The starting design is a 69-residue minibinder that lies against a redoxin family protein from Cyanophyceae. Every structure and outcome described here is a computational prediction, and none comes from an assay.

Target sequence: MSHSSLMGLATLRAMAKESVSYESAMTNSKPTLLEFYADWCTTCQGMAPIVRNLEQEYRDDINVVMLNIDDPKWAKIIATYHVTGVPQFMFLDAHHTVTKTWVGKVPEPVMTHFFANLAS

Starting binder sequence: EFSFDGEFVHLRDPDEDKEYNFDFADFPPEFQAIIRRIAGLPNARRRFIEYYRDFRRRGLLPDQLFRFN

The two are predicted to dock like this:
């Protein structure tokens, strides 16, 4: 296991522990990023620092919700959102309508653009 | 849409309004050769999907590419 993988996994787990709950996000009027992830997902691990930095930057404007696909409590939500791989990112406007779905790696400049657009 | 930049295969599924960005390194070598051969052809997206489905049905794709299909 590489040095980067160990740091990425720790970051991913910290984000999941600290993130806004799905229920809280769906009851406020901020736009939301849903990230469906798994601990074994190396792309999820590699992206964790990027998403964490953006979450901190946009904390007042965007809910970031982390949903572990291996947690059975999300089975219904996984089916509802047609989750087909990890990471899967779903961008919801303030009315909770999905405006963009992306599966796989999002390069940092592209993710930065997506957050800026979602907050505007 | 379909594109390949040497590192990622990117495609958009218009039926589900969904974008996929696959890491080229995750594909088995035979599939990597297919991607290189079809990239730049006008029907690359359709060919990629057909090969992807064929390889998945035959059990030739790694588990990390086939988590939720």
């Amino acid at each position: 296991m590489s040095h980067s993988s160990l740091m990425g996994l720790a970051t991913l787990r910290a984000m999941a522990k600290e993130s806004v709950s799905y229920e809280s996000a769906m009851t406020n009027s901020k736009p939301t990023l849903l990230e469906f992830y798994a601990d074994w997902c190396t792309t999820c691990q590699g992206m964790a620092p990027i998403v964490r930095n953006l979450e901190q930057e946009y904390r007042d404007d965007i809910n970031v919700v982390m949903l572990n696909i291996d947690d059975p409590k999300w089975a219904k939500i996984i089916a509802t959102y047609h989750v087909t791989g990890v990471p899967q990112f779903m961008f919801l406007d303030a009315h909770h309508t999905v405006t963009k779905t992306w599966v796989g790696k999002v390069p940092e400049p592209v993710m930065t653009h997506f957050f800026a657009n979602l907050a505007s | 849409e379909f594109s390949f930049d040497g590192e990622f295969v990117h495609l958009r599924d218009p039926d589900e309004d969904k974008e996929y960005n696959f890491d080229f390194a995750d594909f088995p070598p035979e599939f990597q050769a297919i991607i290189r051969r079809i990239a730049g052809l006008p029907n690359a997206r359709r060919r990629f999907i057909e090969y992807y489905r064929d390889f998945r049905r035959r059990g030739l794709l790694p588990d990390q590419l086939f988590r939720f299909n």

The binder's third strand pairs with a target strand, the backbones of E19 and N21 hydrogen bonding to target T101 and V103. Binder K18 and Y20 both hydrogen bond to T84 in a neighbouring target loop. From the binder's second strand, H10 rests against target W102 and F8 against target K105. Each mutant is compared with the running best, initially this design.

E19L leaves predicted binding unchanged. Like the glutamate, leucine lies against target W102 and keeps the backbone hydrogen bonds to target T101 and V103. Those bonds use main-chain atoms, which probably explains why the charge is dispensable.

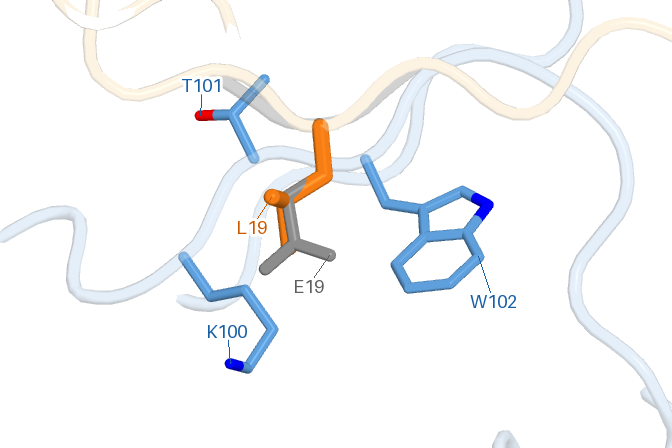
E19L beside target K100, T101 and W102, with the old side chain in gray, the new one in orange and target residues in blue. Each close-up shows one of several predicted models, with close polar atoms joined by dashes; the text goes by what most predictions agree on, which may be fewer bonds.

H10L/Y20L/F68N ranks far worse, and the model cannot place the binder reliably. The mutations remove the histidine ring from target W102 and the tyrosine from target T84 and V103. F68 has no consistent target contact to lose, though it could support the binder's fold. Any of these changes might be responsible.

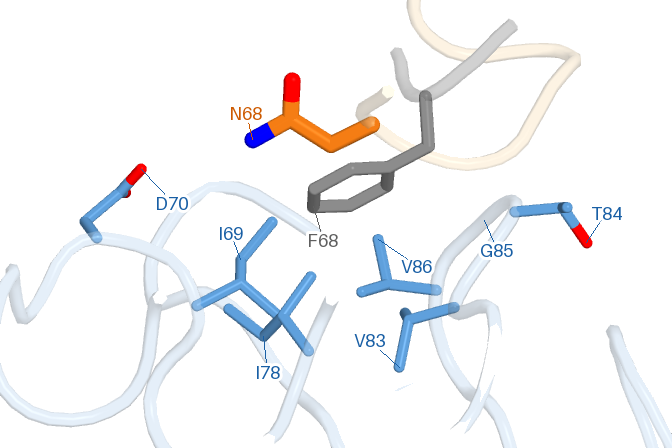
F68N, laid onto the earlier design's pose, near target I69, V83, T84, G85 and V86.

E19V is predicted to be neutral. Valine, a β-branched residue well suited to strands, preserves both the backbone pairing and the contact with target W102. Binder R67 adds a backbone hydrogen bond to target T84, with no evident benefit.

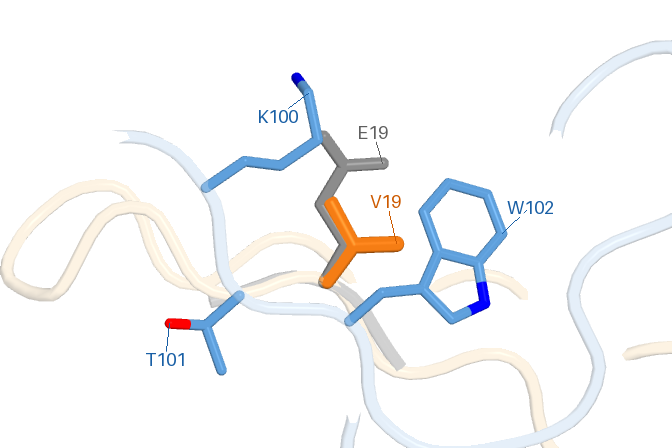
E19V beside target K100, T101 and W102.

With E19W/Y20R/R67W, predicted binding is greatly reduced and no dependable binding mode emerges. R67 has no regular contact in the starting design, but the other positions lie in the paired strand. Tryptophan may crowd target W102, or arginine may be a poor substitute for a ring against the nonpolar target V103.

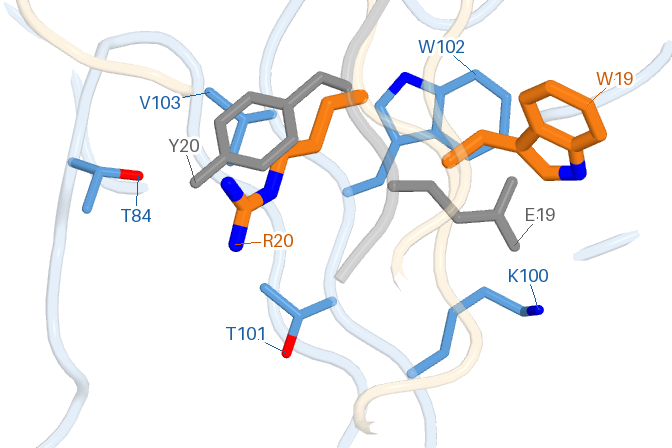
E19W and Y20R, laid onto the earlier design's pose, with target T84, W102 and V103.

Y20F ranks level with the running best. Removing the hydroxyl costs the hydrogen bond to target T84, and binder K18 loses its bond to that residue too. The ring still covers target V103, and binder D17 gains a backbone bond to target T101. The hydroxyl appears to be optional.

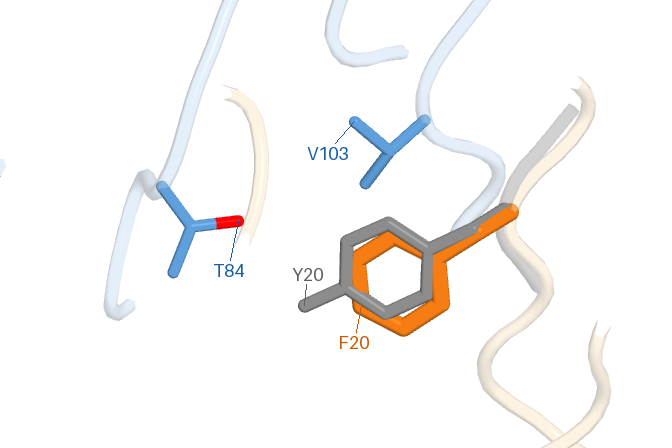
Y20F with target T84 and V103.

F8W/Y20H/R67Y makes no appreciable difference to predicted binding. W8 reaches target P107 as well as K105, while H20 stays on target V103 but gives up the bond to T84. Y67 settles against target T84, G85 and V103 and hydrogen bonds to the V86 backbone, and binder D26 forms a salt bridge with target K105. Gains and losses may cancel, but a longer list of contacts evidently need not mean a better design.

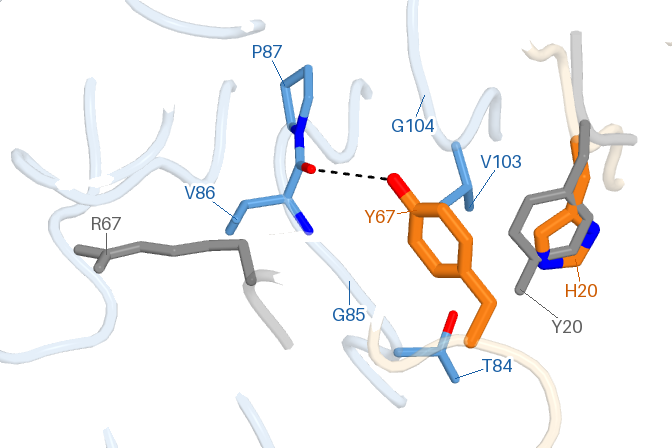
R67Y and Y20H, with the old binder laid onto the new pose, near target T84, G85, V86 and V103.

F8E/D17T/K18N is predicted to impair binding. The binder shifts, and E8 only grazes target K105, where the phenylalanine made a firm contact. N18 loses the lysine's hydrogen bonds to target H82 and T84 and most of its contact with T101, although T17 gains a backbone bond to that residue. Replacing long nonpolar surfaces at 8 and 18 with polar groups is a plausible cause.

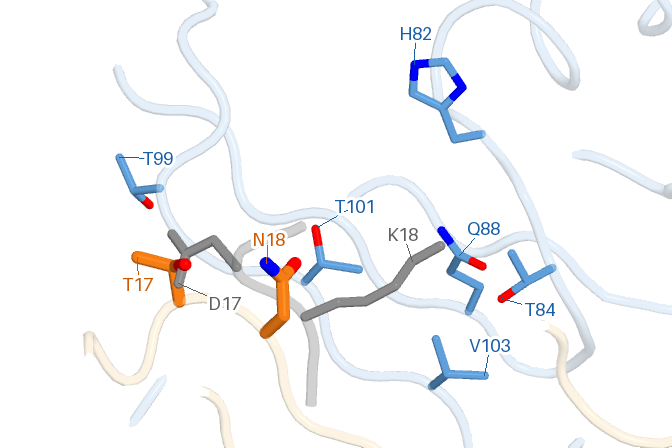
K18N and D17T near target H82, T84, T99 and T101.

For D17Q, predicted binding is unchanged. The aspartate hardly reaches target T101, whereas the glutamine forms a backbone hydrogen bond with it. Binder Q64 also meets target W40, and binder R67 bonds to the target T84 backbone, yet these additions bring no advantage.

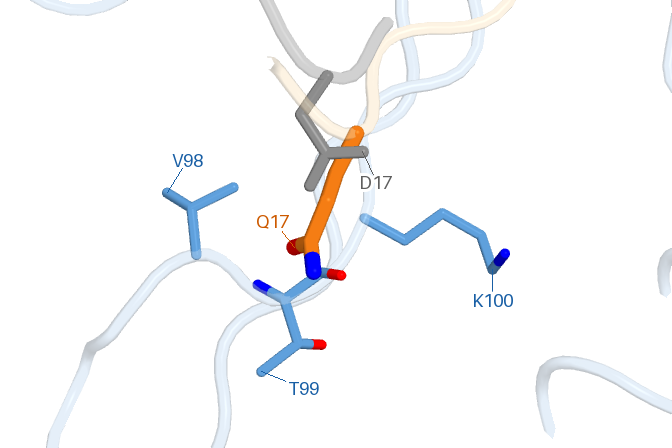
D17Q near target V98, T99 and K100.

F66W improves the modelled interface and becomes the running best. The phenylalanine, in a loop near the binder's C terminus, makes no lasting target contact. Tryptophan nestles among target W40, I69, G85 and V86, and binder R67 comes to rest on target T84. The larger ring probably fills a mostly hydrophobic patch among the target's loops, giving the binder an anchor beyond the paired strand. As the only mutation, it can take the credit.

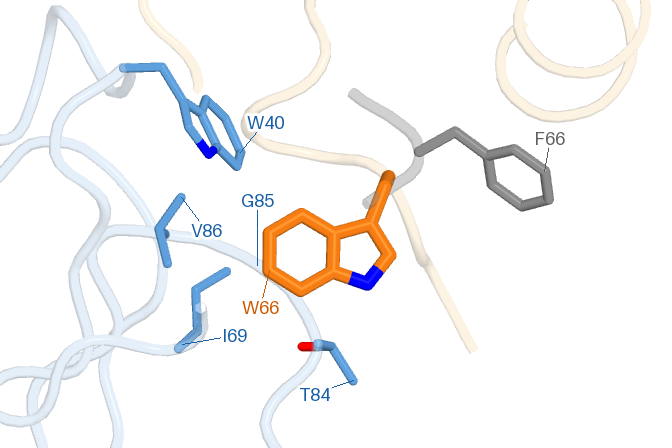
F66W among target W40, I69, T84, G85 and V86.

On this new background, D17S is predicted to be neutral. Aspartate brushes target T99 and T101, and serine brushes only T101. Some loop contacts rearrange, with binder W66 trading target I69 for V103, but the side chain at 17 again seems to matter little.

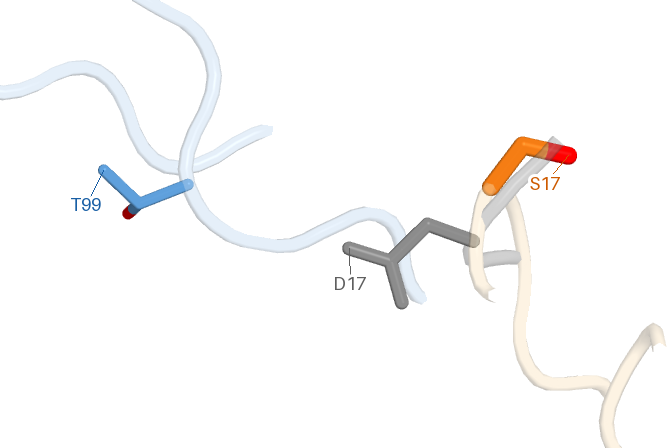
D17S near target T99.

F8I/K18Q/Q64H ranks far worse, leaving the binder's placement uncertain. In the running best, F8 lies against target K105 and P107, K18 bonds to target H82 and T84, and Q64 bonds to target T43 and the V86 backbone. The mutant disturbs all these regions at once, so their contributions cannot be separated.

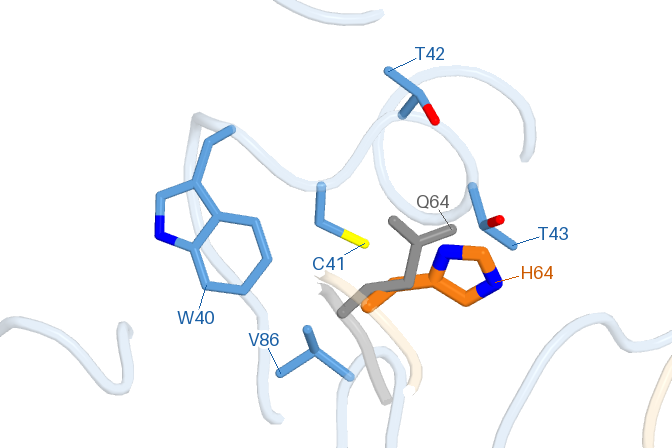
Q64H near target W40, C41, T42, T43 and V86.

N21G/D26E/Q64E is predicted to improve binding and is carried forward. Glycine gives up the asparagine's contact with target W102 but keeps the backbone bonds to target V103 and K105, while binder F8 now reaches W102. The longer E26 hydrogen bonds to target T43, and E64 leaves target T43 and V86 for W40. Binder W66 also gains a bond to the target T84 backbone, and binder D23 a salt bridge to target K105. Removing the side chain at 21 may let the partners settle together, though that mutation is not tested alone.

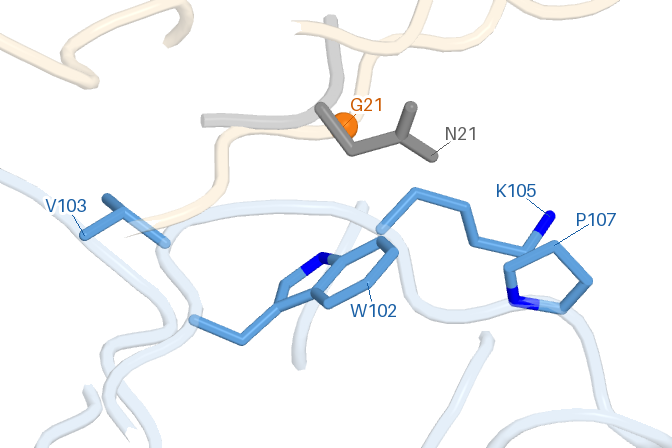
N21G with target W102, V103, K105 and P107.

The modelled interface improves with K18I/E19T/L65I, which becomes the running best. I18 retains the contact with target T101 but loses the lysine's hydrogen bonds. T19 keeps the strand pairing and the contact with target W102, giving up a salt bridge that E19 had formed with target K100. I65 touches target V103, which the leucine did not consistently reach, and binder Y20 regains its bond to target T84. The β-branched residues at 18 and 19 may steady the strand, or the new hydrophobic contact may matter more. In either case, the lost polar contacts seem expendable here.

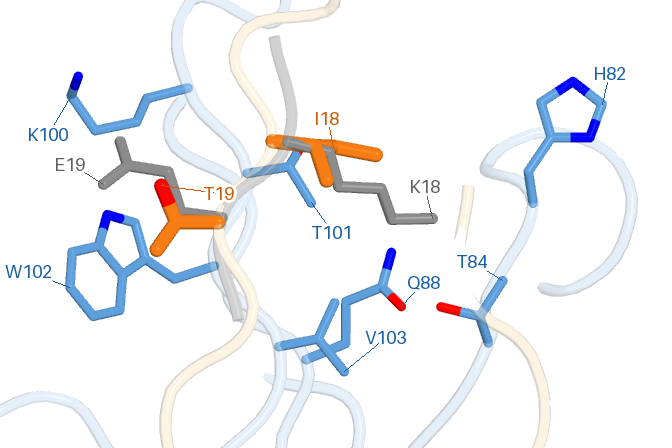
E19T and K18I near target H82, T84, K100, T101 and W102.

D23Y is predicted to be strongly deleterious. The aspartate only skims target K105, whereas tyrosine presses against target P107 and the binder moves. Binder D17 loses its bond to target T101, Y20 its bond to target T84, and E64 its contact with target C41. The bulky ring seems to win a local contact by displacing the rest of the interface.

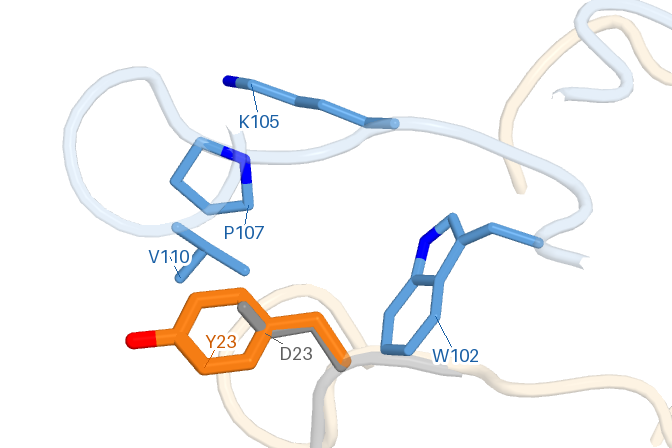
D23Y, with the old binder laid onto the new pose, near target W102, K105, P107 and V110.

With H10T/T19E/W66P, the modelled interface deteriorates sharply and the binder repositions. T10 still meets target W102, and E19 restores the salt bridge to target K100. P66, however, leaves the tryptophan's site at target I69 and V83 to V86 and lies against target T43, G104 and K105. Proline has neither the large ring nor a backbone NH. Given the earlier effect of F66W, this is the likeliest cause, although the other mutations may contribute.

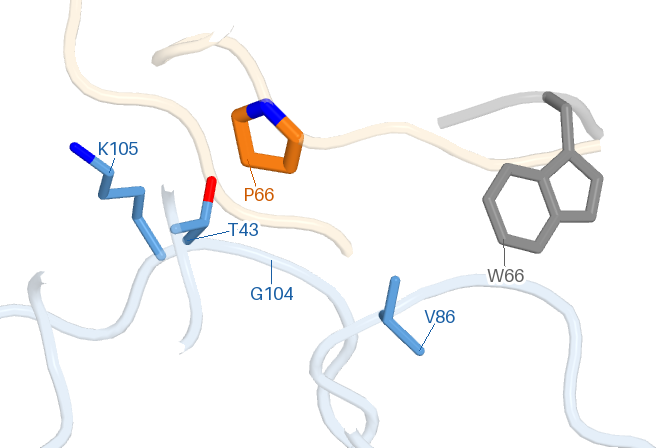
W66P, with the old binder laid onto the new pose, near target T43, V86, G104 and K105.

F22Y greatly reduces predicted binding. The phenylalanine makes only a glancing contact with target K105, and the tyrosine holds none. Binder D23 gains a salt bridge to K105, but binder Y20, E64 and I65 lose contacts with target T84, V86 and V103, respectively. Local contacts do not explain so large an effect; perhaps the hydroxyl disturbs the binder's own packing.

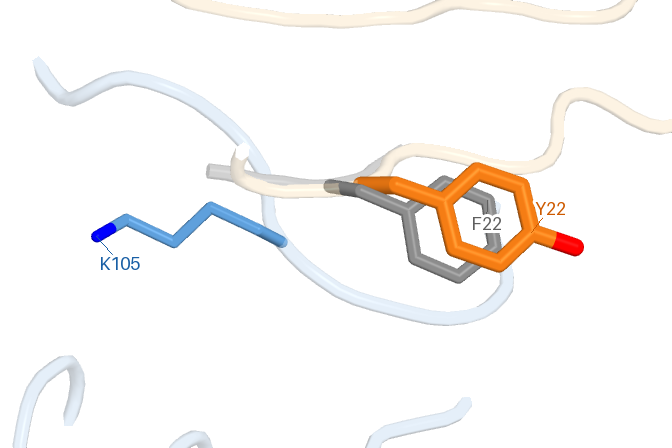
F22Y near target K105.

E26D leaves predicted binding unchanged. By this stage the glutamate no longer holds target T43, and the aspartate makes no regular contact either. The extra length at 26 therefore appears unnecessary in this background, and the running best stays as it is.

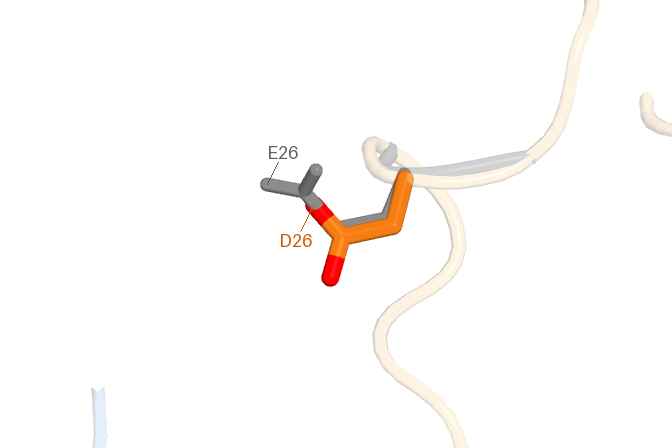
E26D, with no target residue close enough to be drawn.

The best design overall is thus K18I/E19T/N21G/D26E/Q64E/L65I/F66W. It ranks far better than the starting design, and its interface is predicted with confidence.

Final binder sequence: EFSFDGEFVHLRDPDEDITYGFDFAEFPPEFQAIIRRIAGLPNARRRFIEYYRDFRRRGLLPDEIWRFN

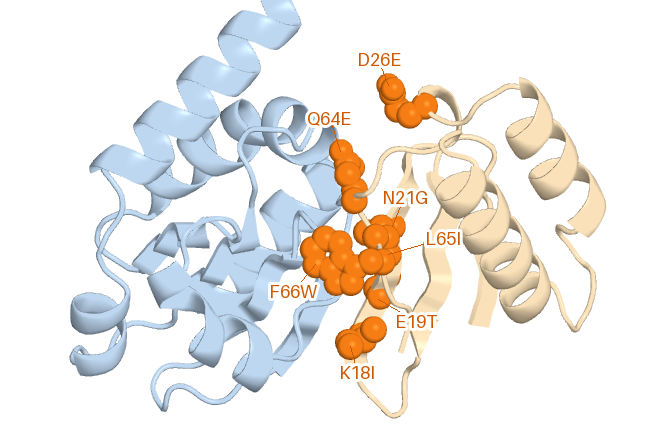
The whole final complex, with the target in pale blue, the binder in pale orange and side chains that differ from the start as orange spheres.

The predictions favor a binder that holds this target in two adjoining places. One is the paired strand, where the backbones of binder residues 17, 19 and 21 bond to target T101, V103 and K105. Position 17 accepts several polar side chains, and 19 accepts glutamate, leucine, valine or threonine. Isoleucine at 18 and glycine at 21 serve in the best design, though each arrived with other mutations. Position 20 appears to suit a ring against target V103, with or without a hydroxyl. Alongside, an aromatic residue at 8 covers target K105 and P107, and H10 covers target W102.

The other hold is the binder loop from 64 to 67. Tryptophan at 66, against target I69 and V83 to V86, is the best-supported single improvement. Around it, I65 supplies a nonpolar contact with target V103, R67 bonds to the target backbone at V83 and T84, and E64 in the final model hydrogen bonds to target T42 and T43 and the V86 backbone.

The predictions argue against tyrosine at 22 or 23, even though the original residues scarcely contact the target. With less certainty, because the mutations came in groups, they also disfavor proline at 66, non-aromatic residues at 8 or 20, and neutral polar residues at 18. An added hydrogen bond or salt bridge is no guarantee of better predicted binding, and seems to count for less than keeping the strand paired and the tryptophan seated.